# Tuning a helical minibinder against a cold shock domain

The starting design is a 94-residue minibinder that lays helices 2 and 4 across the strands of its target, a cold shock domain-containing protein from the Terrabacteria group.

Target: MAAAIDDGKITKIKGSDRQTGTVLWYSSARGFGFITSQSGPDVFVHRRAIVDGSILQEGQIVDYVEVAGQKGPQADEVRVRTP

Starting design: SIQQMKILDKMAPVQMMLSQLLKNPKDIQTLRNLMKLVARIVDEDDTSERSIRKVKRFRKDLKKIKAKQKDKKIIKELQNMINLIKSLIDVLEQ

Structure prediction before any mutation:
């Protein structure tokens, strides 16, 4: 009972906080880029934040969790969305 | 021949787009296109010091544009972009 509630609530809260955006620009050589947000600030993305290790491409639709970095908004748990 | 612009010539489109942004600071698409152009110029530059100088100059120019604005929404969008450029500078300086 307690374990199921804990896992379900954490996963749902994380999923409900996900943002959708479009890759503005990404450098595969340098391992970073920018994502334009549909509903929040545009954010920085580093390669380490991409869940499956994909190389992002300009124009791709992604979802992510916005985190407050010390240097400004960043994307975490970035996933390429299939339309 | 057009593809082989001098480094100084590569910044001319940035200055043109900054002038467009000054005339219409509400145009978020111009702001994002400008950011993409600067990011591409930096990505193609093979010296980090030159790239850092270009990005720092661009950030300074955005701060000047922001200082002339009174609309809080426009100020917020410019500040967000200025913050994103700081993230770019920090990565280039590592």
């Amino acid at each position: 009972m307690a374990a199921a509630i804990d896992d379900g609530k954490i996963t749902k809260i994380k999923g409900s906080d996900r943002q959708t955006g479009t890759v503005l620009w990404y450098s595969s050589a340098r391992g970073f880029g920018f994502i334009t947000s549909q509903s929040g600030p545009d954010v920085f993305v580093h390669r380490r934040a991409i869940v499956d290790g994909s190389i992002l491409q300009e124009g791709q639709i992604v979802d992510y969790v916005e985190v407050a970095g010390q240097k400004g908004p960043q994307a975490d748990e970035v996933r390429v969305r299939t339309p | 021949s057009i593809q082989q612009m001098k480094i100084l010539d590569k910044m001319a489109p940035v200055q043109m787009m900054l002038s467009q942004l000054l005339k219409n600071p509400k145009d978020i698409q111009t702001l994002r296109n400008l950011m993409k152009l600067v990011a591409r110029i930096v990505d193609e530059d093979d010296t980090s010091e030159r790239s850092i100088r270009k990005v720092k100059r661009f950030r300074k120019d955005l701060k000047k544009i922001k200082a002339k604005q009174k609309d809080k929404k426009i100020i917020k969008e410019l500040q967000n972009m200025i913050n994103l450029i700081k993230s770019l500078i920090d990565v280039l300086e590592q």

Helix 2 covers the target's L24, W25 and F34, with salt bridges from binder R32, K36 and D43 to target D42, E58 and R30, respectively. Helix 4 sets L84, L88 and V91 against the patch formed by target F32, F34 and F44.

Every structure and outcome here is computed, and none is measured. Each step changes binder residues in the baseline, the best design so far.

## Step 1: M35S+R40W+D43L+D90Y

Problem: Does M35S+R40W+D43L+D90Y improve predicted affinity over the baseline?

Solution: No, predicted affinity is far poorer. No reliable pose emerges. Previously, M35 touched target F34, D90 touched target K71, and D43 bonded to target S27 and R30. Leucine cannot make those polar bonds, but any of the changes could contribute.

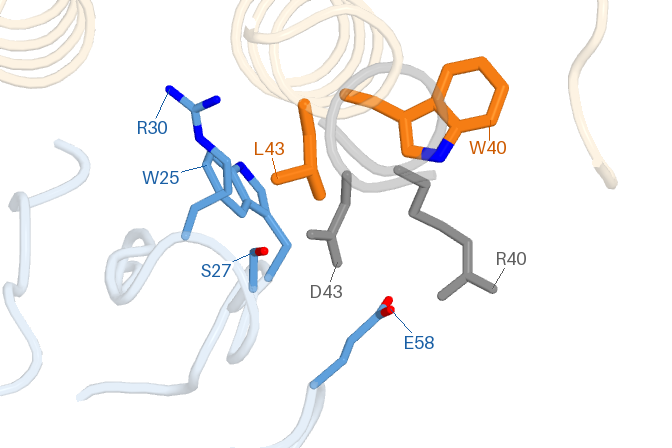
D43L and R40W near target W25, S27, R30 and E58, with old side chains gray, new ones orange and target residues blue. Here and below, any dashes link polar atoms that lie close in one sampled model; a bond that most other predictions lack is treated as absent in the text.

## Step 2: M35W+D43Q

Problem: Does M35W+D43Q strengthen the binder's modelled hold?

Solution: No, predicted binding gets weaker. The binder's placement becomes uncertain. Tryptophan may crowd target F34, and neutral glutamine cannot form a salt bridge to target R30. The baseline stands.

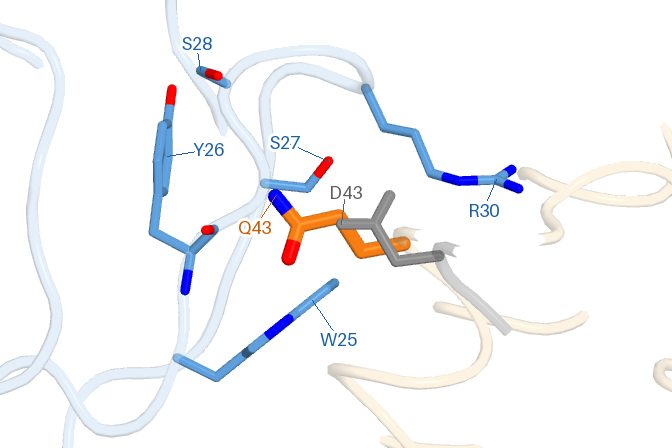
D43Q, laid onto the earlier pose, near target W25, S27 and R30.

## Step 3: S87Q

Problem: Evaluate the effect of S87Q on predicted affinity.

Solution: Predicted affinity increases. On helix 4, serine touched target F44 and hydrogen-bonded to the backbone of target K71. Glutamine packs against target F44, K71 and G72 and hydrogen-bonds to target Q74 and the P73 backbone. Its longer reach and polar tip probably explain the gain. S87Q joins the baseline.

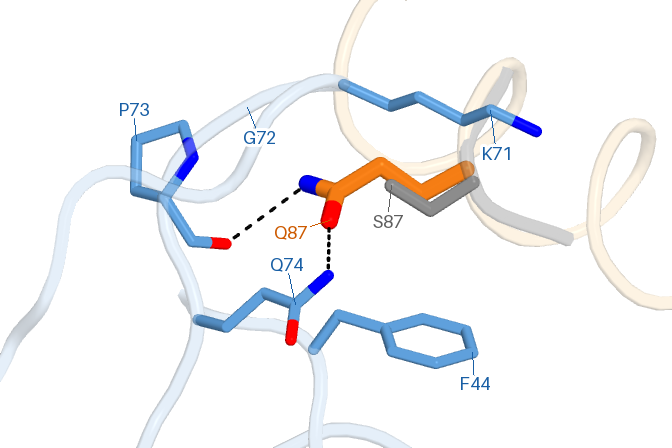
S87Q with target F44, K71, G72, P73 and Q74.

## Step 4: A39V+N80D+L84I+Q87E

Problem: Is A39V+N80D+L84I+Q87E a stronger predicted binder than the baseline?

Solution: No, it is predicted to be much weaker. The complex has no dependable pose. Glutamate lacks Q87's hydrogen-bond donor, D80 may repel target D42, and branched side chains may fit poorly against target W25 and F34. These effects cannot be separated.

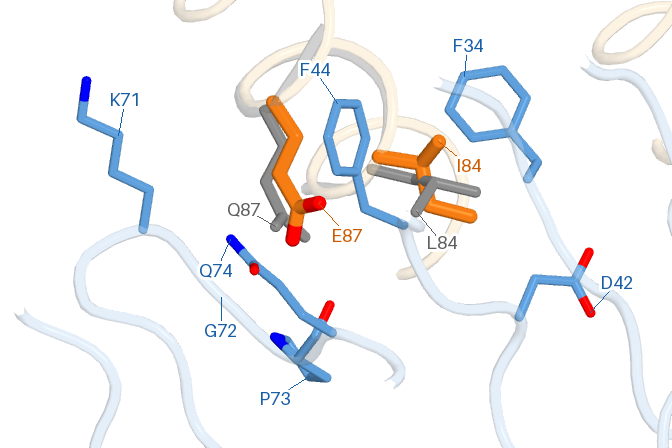
Q87E and L84I, laid onto the earlier pose, near target F34, F44, P73 and Q74.

## Step 5: Q87Y

Problem: In the prediction, does Q87Y help, hurt or do neither?

Solution: It hurts predicted binding. Tyrosine keeps the packing and the hydrogen bond to target Q74, but its backbone partner shifts from target P73 to G72. Binder V42 and L88 also lose contact with target R30 and F34, respectively, suggesting that the ring disturbs the wider fit. Q87 stays.

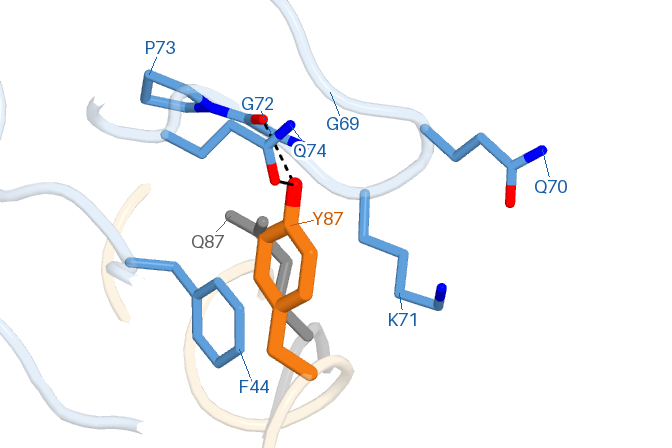
Q87Y beside target F44, G72, P73 and Q74.

## Step 6: R32K+D43E+Q87F+L92Y

Problem: Does R32K+D43E+Q87F+L92Y give better predicted affinity?

Solution: No, predicted affinity is far poorer. No clear pose remains. Phenylalanine cannot make Q87's hydrogen bonds, and tyrosine adds bulk where L92 met target R30 and F32. The other changes preserve charge but may misalign salt bridges.

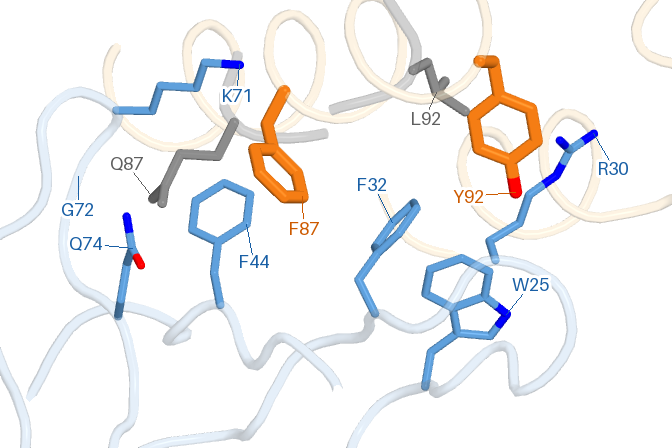
Q87F and L92Y near target R30, F32, F44 and Q74.

## Step 7: R40Y+Q94W

Problem: Does R40Y+Q94W tighten the modelled grip?

Solution: No, predicted binding gets weaker. R40 only grazed target W25, whereas tyrosine packs against it and hydrogen-bonds to target E58. Terminal W94 finds no lasting partner, and binder V42 loses its packing against target R30. The contacts do not clearly explain the decline, and neither change is kept.

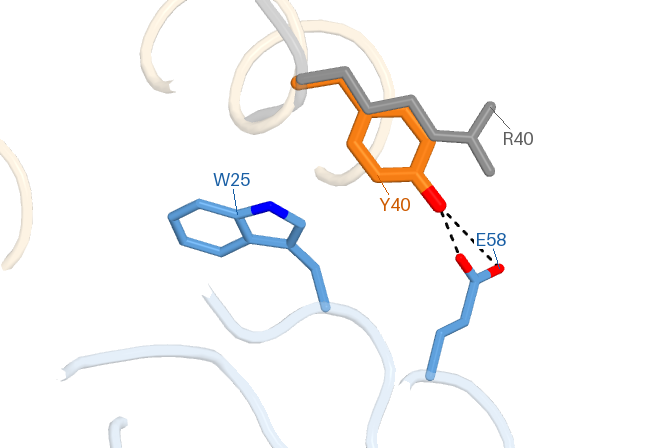
R40Y with target W25 and E58.

## Step 8: K36L+D43E+S48T+L84I

Problem: Evaluate how K36L+D43E+S48T+L84I affects computed affinity.

Solution: Computed affinity decreases sharply. The pose is unresolved. Leucine cannot replace K36's salt bridge to target E58, and isoleucine reshapes a side chain that touched target F34, D42, V43 and F44. No single cause is isolated.

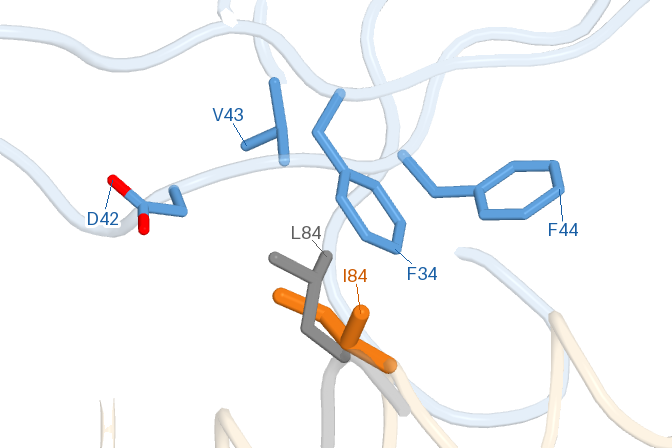
L84I with target F34, D42, V43 and F44.

## Step 9: K36L+V42I+M81V+L84Y

Problem: Is K36L+V42I+M81V+L84Y expected to bind more strongly?

Solution: No, it is expected to bind far more weakly. No trustworthy placement appears. The charge facing target E58 is again removed, and tyrosine may overfill L84's space beside target F34 and F44.

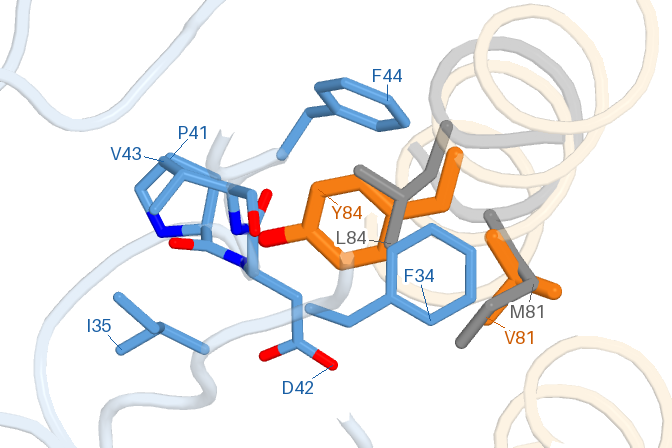
L84Y and M81V, laid onto the earlier pose, near target F34, D42 and F44.

## Step 10: M35I+L84V+Q87M+V91M

Problem: Rate M35I+L84V+Q87M+V91M for predicted binding: helps, hurts or neutral?

Solution: It hurts predicted binding badly. I35 loses target F34, the shorter V84 loses target V43 and F44, and M87 makes none of glutamine's hydrogen bonds. M91 still touches target F32 and F44. New contacts elsewhere apparently fail to compensate, so the baseline stays.

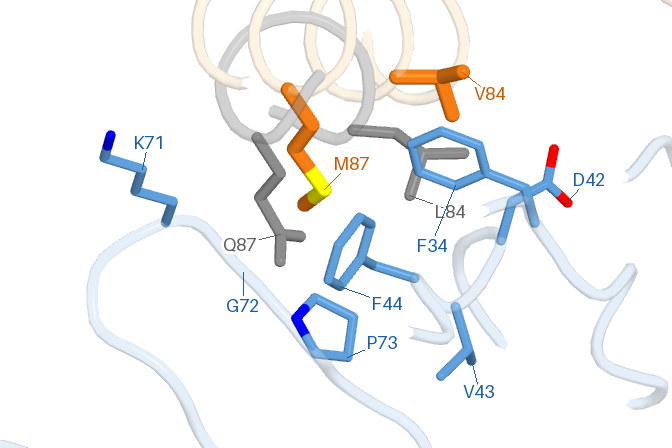
Q87M and L84V near target F34, V43, F44 and G72.

## Step 11: S51D+L84K

Problem: Does S51D+L84K give better modelled affinity?

Solution: No, modelled affinity is far poorer. The binder finds no convincing pose. Lysine brings charge to L84's largely hydrophobic site, a plausible penalty, although S51D on helix 3, near target R30, may also matter.

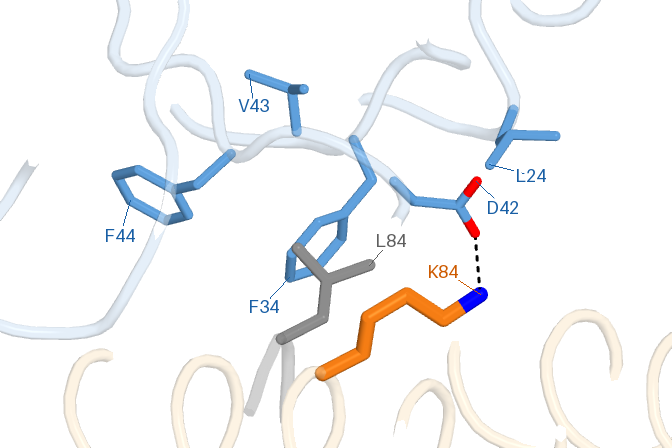
L84K near target F34, D42, V43 and F44.

## Step 12: Q87I

Problem: Does Q87I strengthen the predicted hold?

Solution: No, predicted binding weakens. Isoleucine still touches target F44 and K71, but loses target G72 and the hydrogen bonds to P73 and Q74. Hydrophobic packing alone seems insufficient here, and Q87 stays.

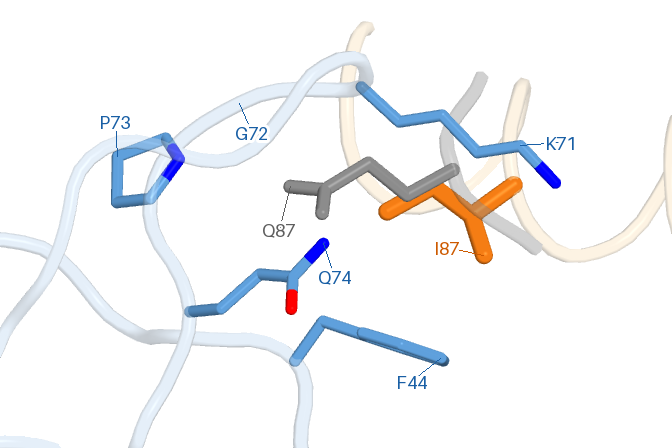
Q87I with target F44, K71, G72, P73 and Q74.

## Step 13: A39G+L88M

Problem: Evaluate the effect of A39G+L88M on predicted affinity.

Solution: Predicted affinity increases. Glycine largely gives up alanine's contact with target W25, while methionine keeps leucine's partners, target F32 and F34. Binder S48 gains a hydrogen bond to target R30 as D43 loses its salt bridge there, and Q87 gains one to the target's K71 backbone. A smaller residue and a more flexible one may let the helices settle. Both join the baseline, with the credit unassigned.

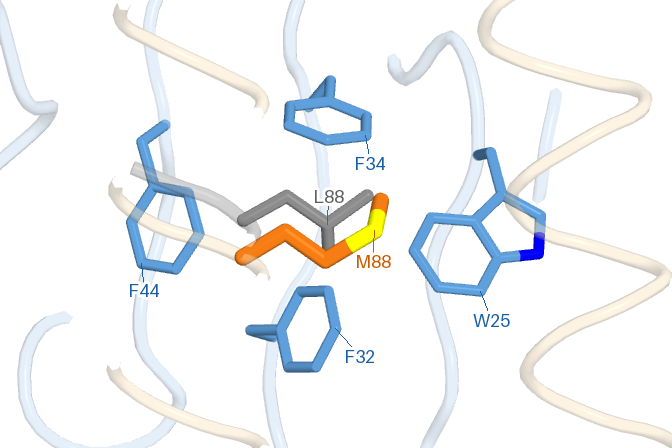
L88M among target W25, F32, F34 and F44.

## Step 14: V91H

Problem: Is V91H a stronger predicted binder?

Solution: No, it is predicted to be about equivalent. Histidine keeps valine's packing against target F32 and F44 and adds a hydrogen bond to the target's R30 backbone. The cost of shedding water may offset that bond. V91 stays.

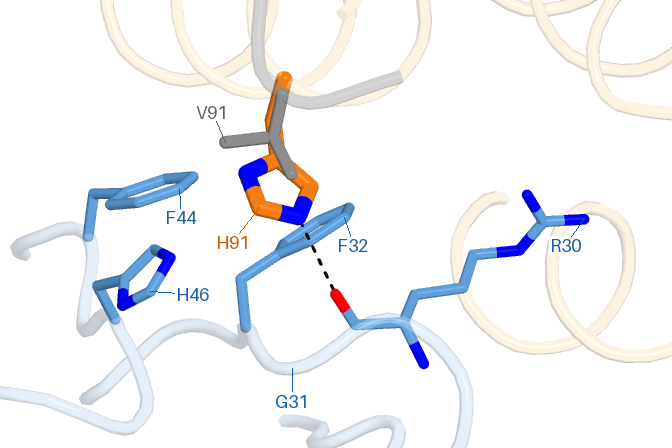
V91H near target R30, F32, F44 and H46.

## Step 15: E44I

Problem: Does E44I help or hurt modelled binding, or is it neutral?

Solution: It is roughly neutral in the model. Neither side chain at this helix 2 position keeps contact with the target, which probably explains why. Binder Q87 loses its bond to the target's K71 backbone without evident cost. E44 stays.

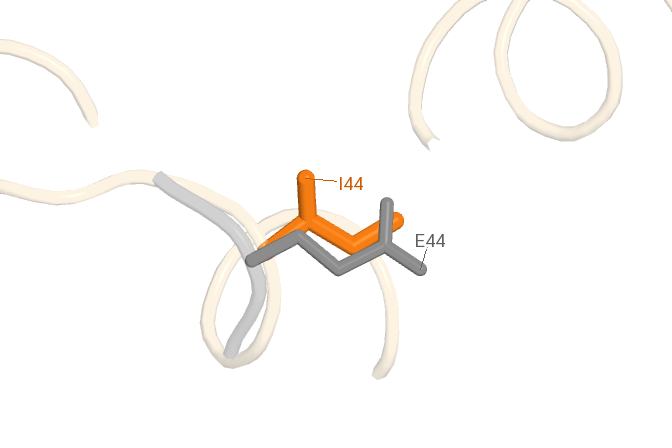
E44I, with no target residue close enough to draw.

## Step 16: D90E

Problem: Does D90E give better computed affinity?

Solution: No, computed affinity is about equal. Both acids pack against target K71 and form a salt bridge with it, so extra length appears to add nothing. D90 stays.

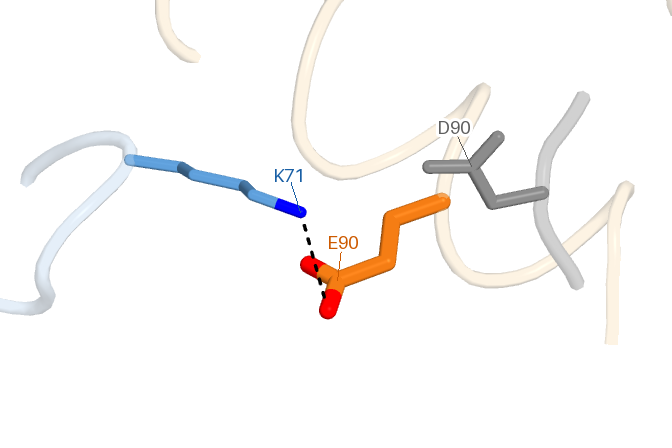
D90E with target K71.

## Step 17: R40E+I74V+N83D+K86N

Problem: Does R40E+I74V+N83D+K86N strengthen the predicted hold?

Solution: Yes, it strengthens predicted binding. On helix 4, N83 only brushed target K71, whereas D83 packs against target G72. N86 now grazes target K71, and position 74 stays off the interface. Adding an acid and removing a lysine may suit the target's positive K71. E40 lies near the like-charged target E58, a possible cost. The changes are carried forward together, none individually credited.

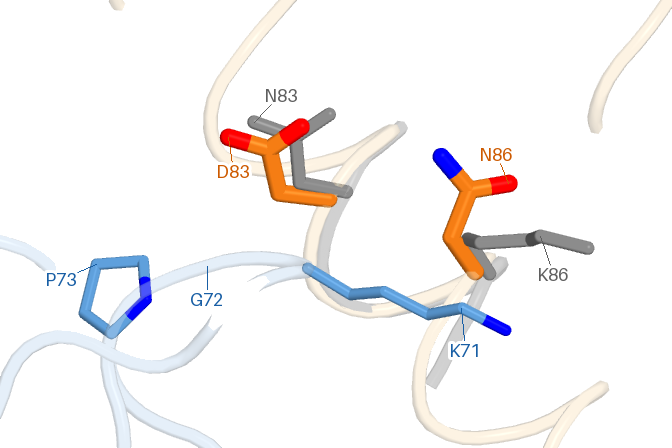
N83D and K86N near target K71, G72 and P73.

## The resulting design

The best design overall carries A39G+R40E+I74V+N83D+K86N+S87Q+L88M. It has a confidently modelled interface and is predicted to bind far better than the start.

Final design: SIQQMKILDKMAPVQMMLSQLLKNPKDIQTLRNLMKLVGEIVDEDDTSERSIRKVKRFRKDLKKIKAKQKDKKVIKELQNMIDLINQMIDVLEQ

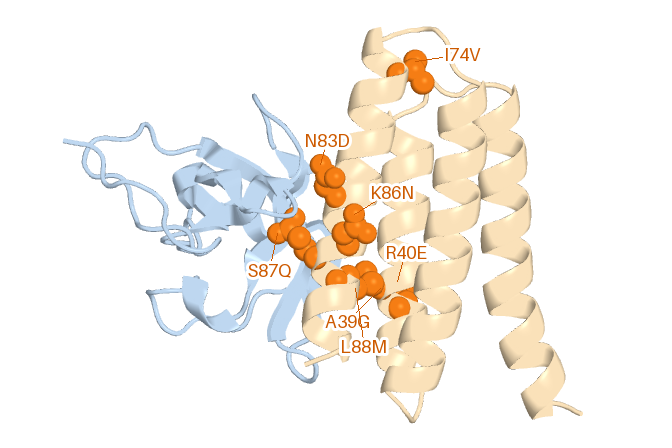
The final complex, with the target pale blue, the binder pale orange and side chains differing from the start as orange spheres.

## What this target wants

The predictions favor hydrophobic cover over target F32, F34 and F44, supplied by binder M35, L84, M88, V91 and L92. Beside it, they favor glutamine at binder position 87, reaching target Q74 and the P73 backbone. This is the only gain traced to a single change, and tyrosine and isoleucine both fall short.

Around the rim, the favored design pairs binder R32 with target D42, K36 with target E58, and D90 with target K71, where glutamate serves equally well. Binder D43 hydrogen-bonds to target S27, while S48, S51 and the V42 backbone hold target R30.

The predictions argue for caution about replacing binder M35, K36, D43 or L84. Every variant that does so fares worse, though always alongside other changes. They also discourage chasing contacts for their own sake, since an added hydrogen bond can accompany unchanged or weaker predicted binding.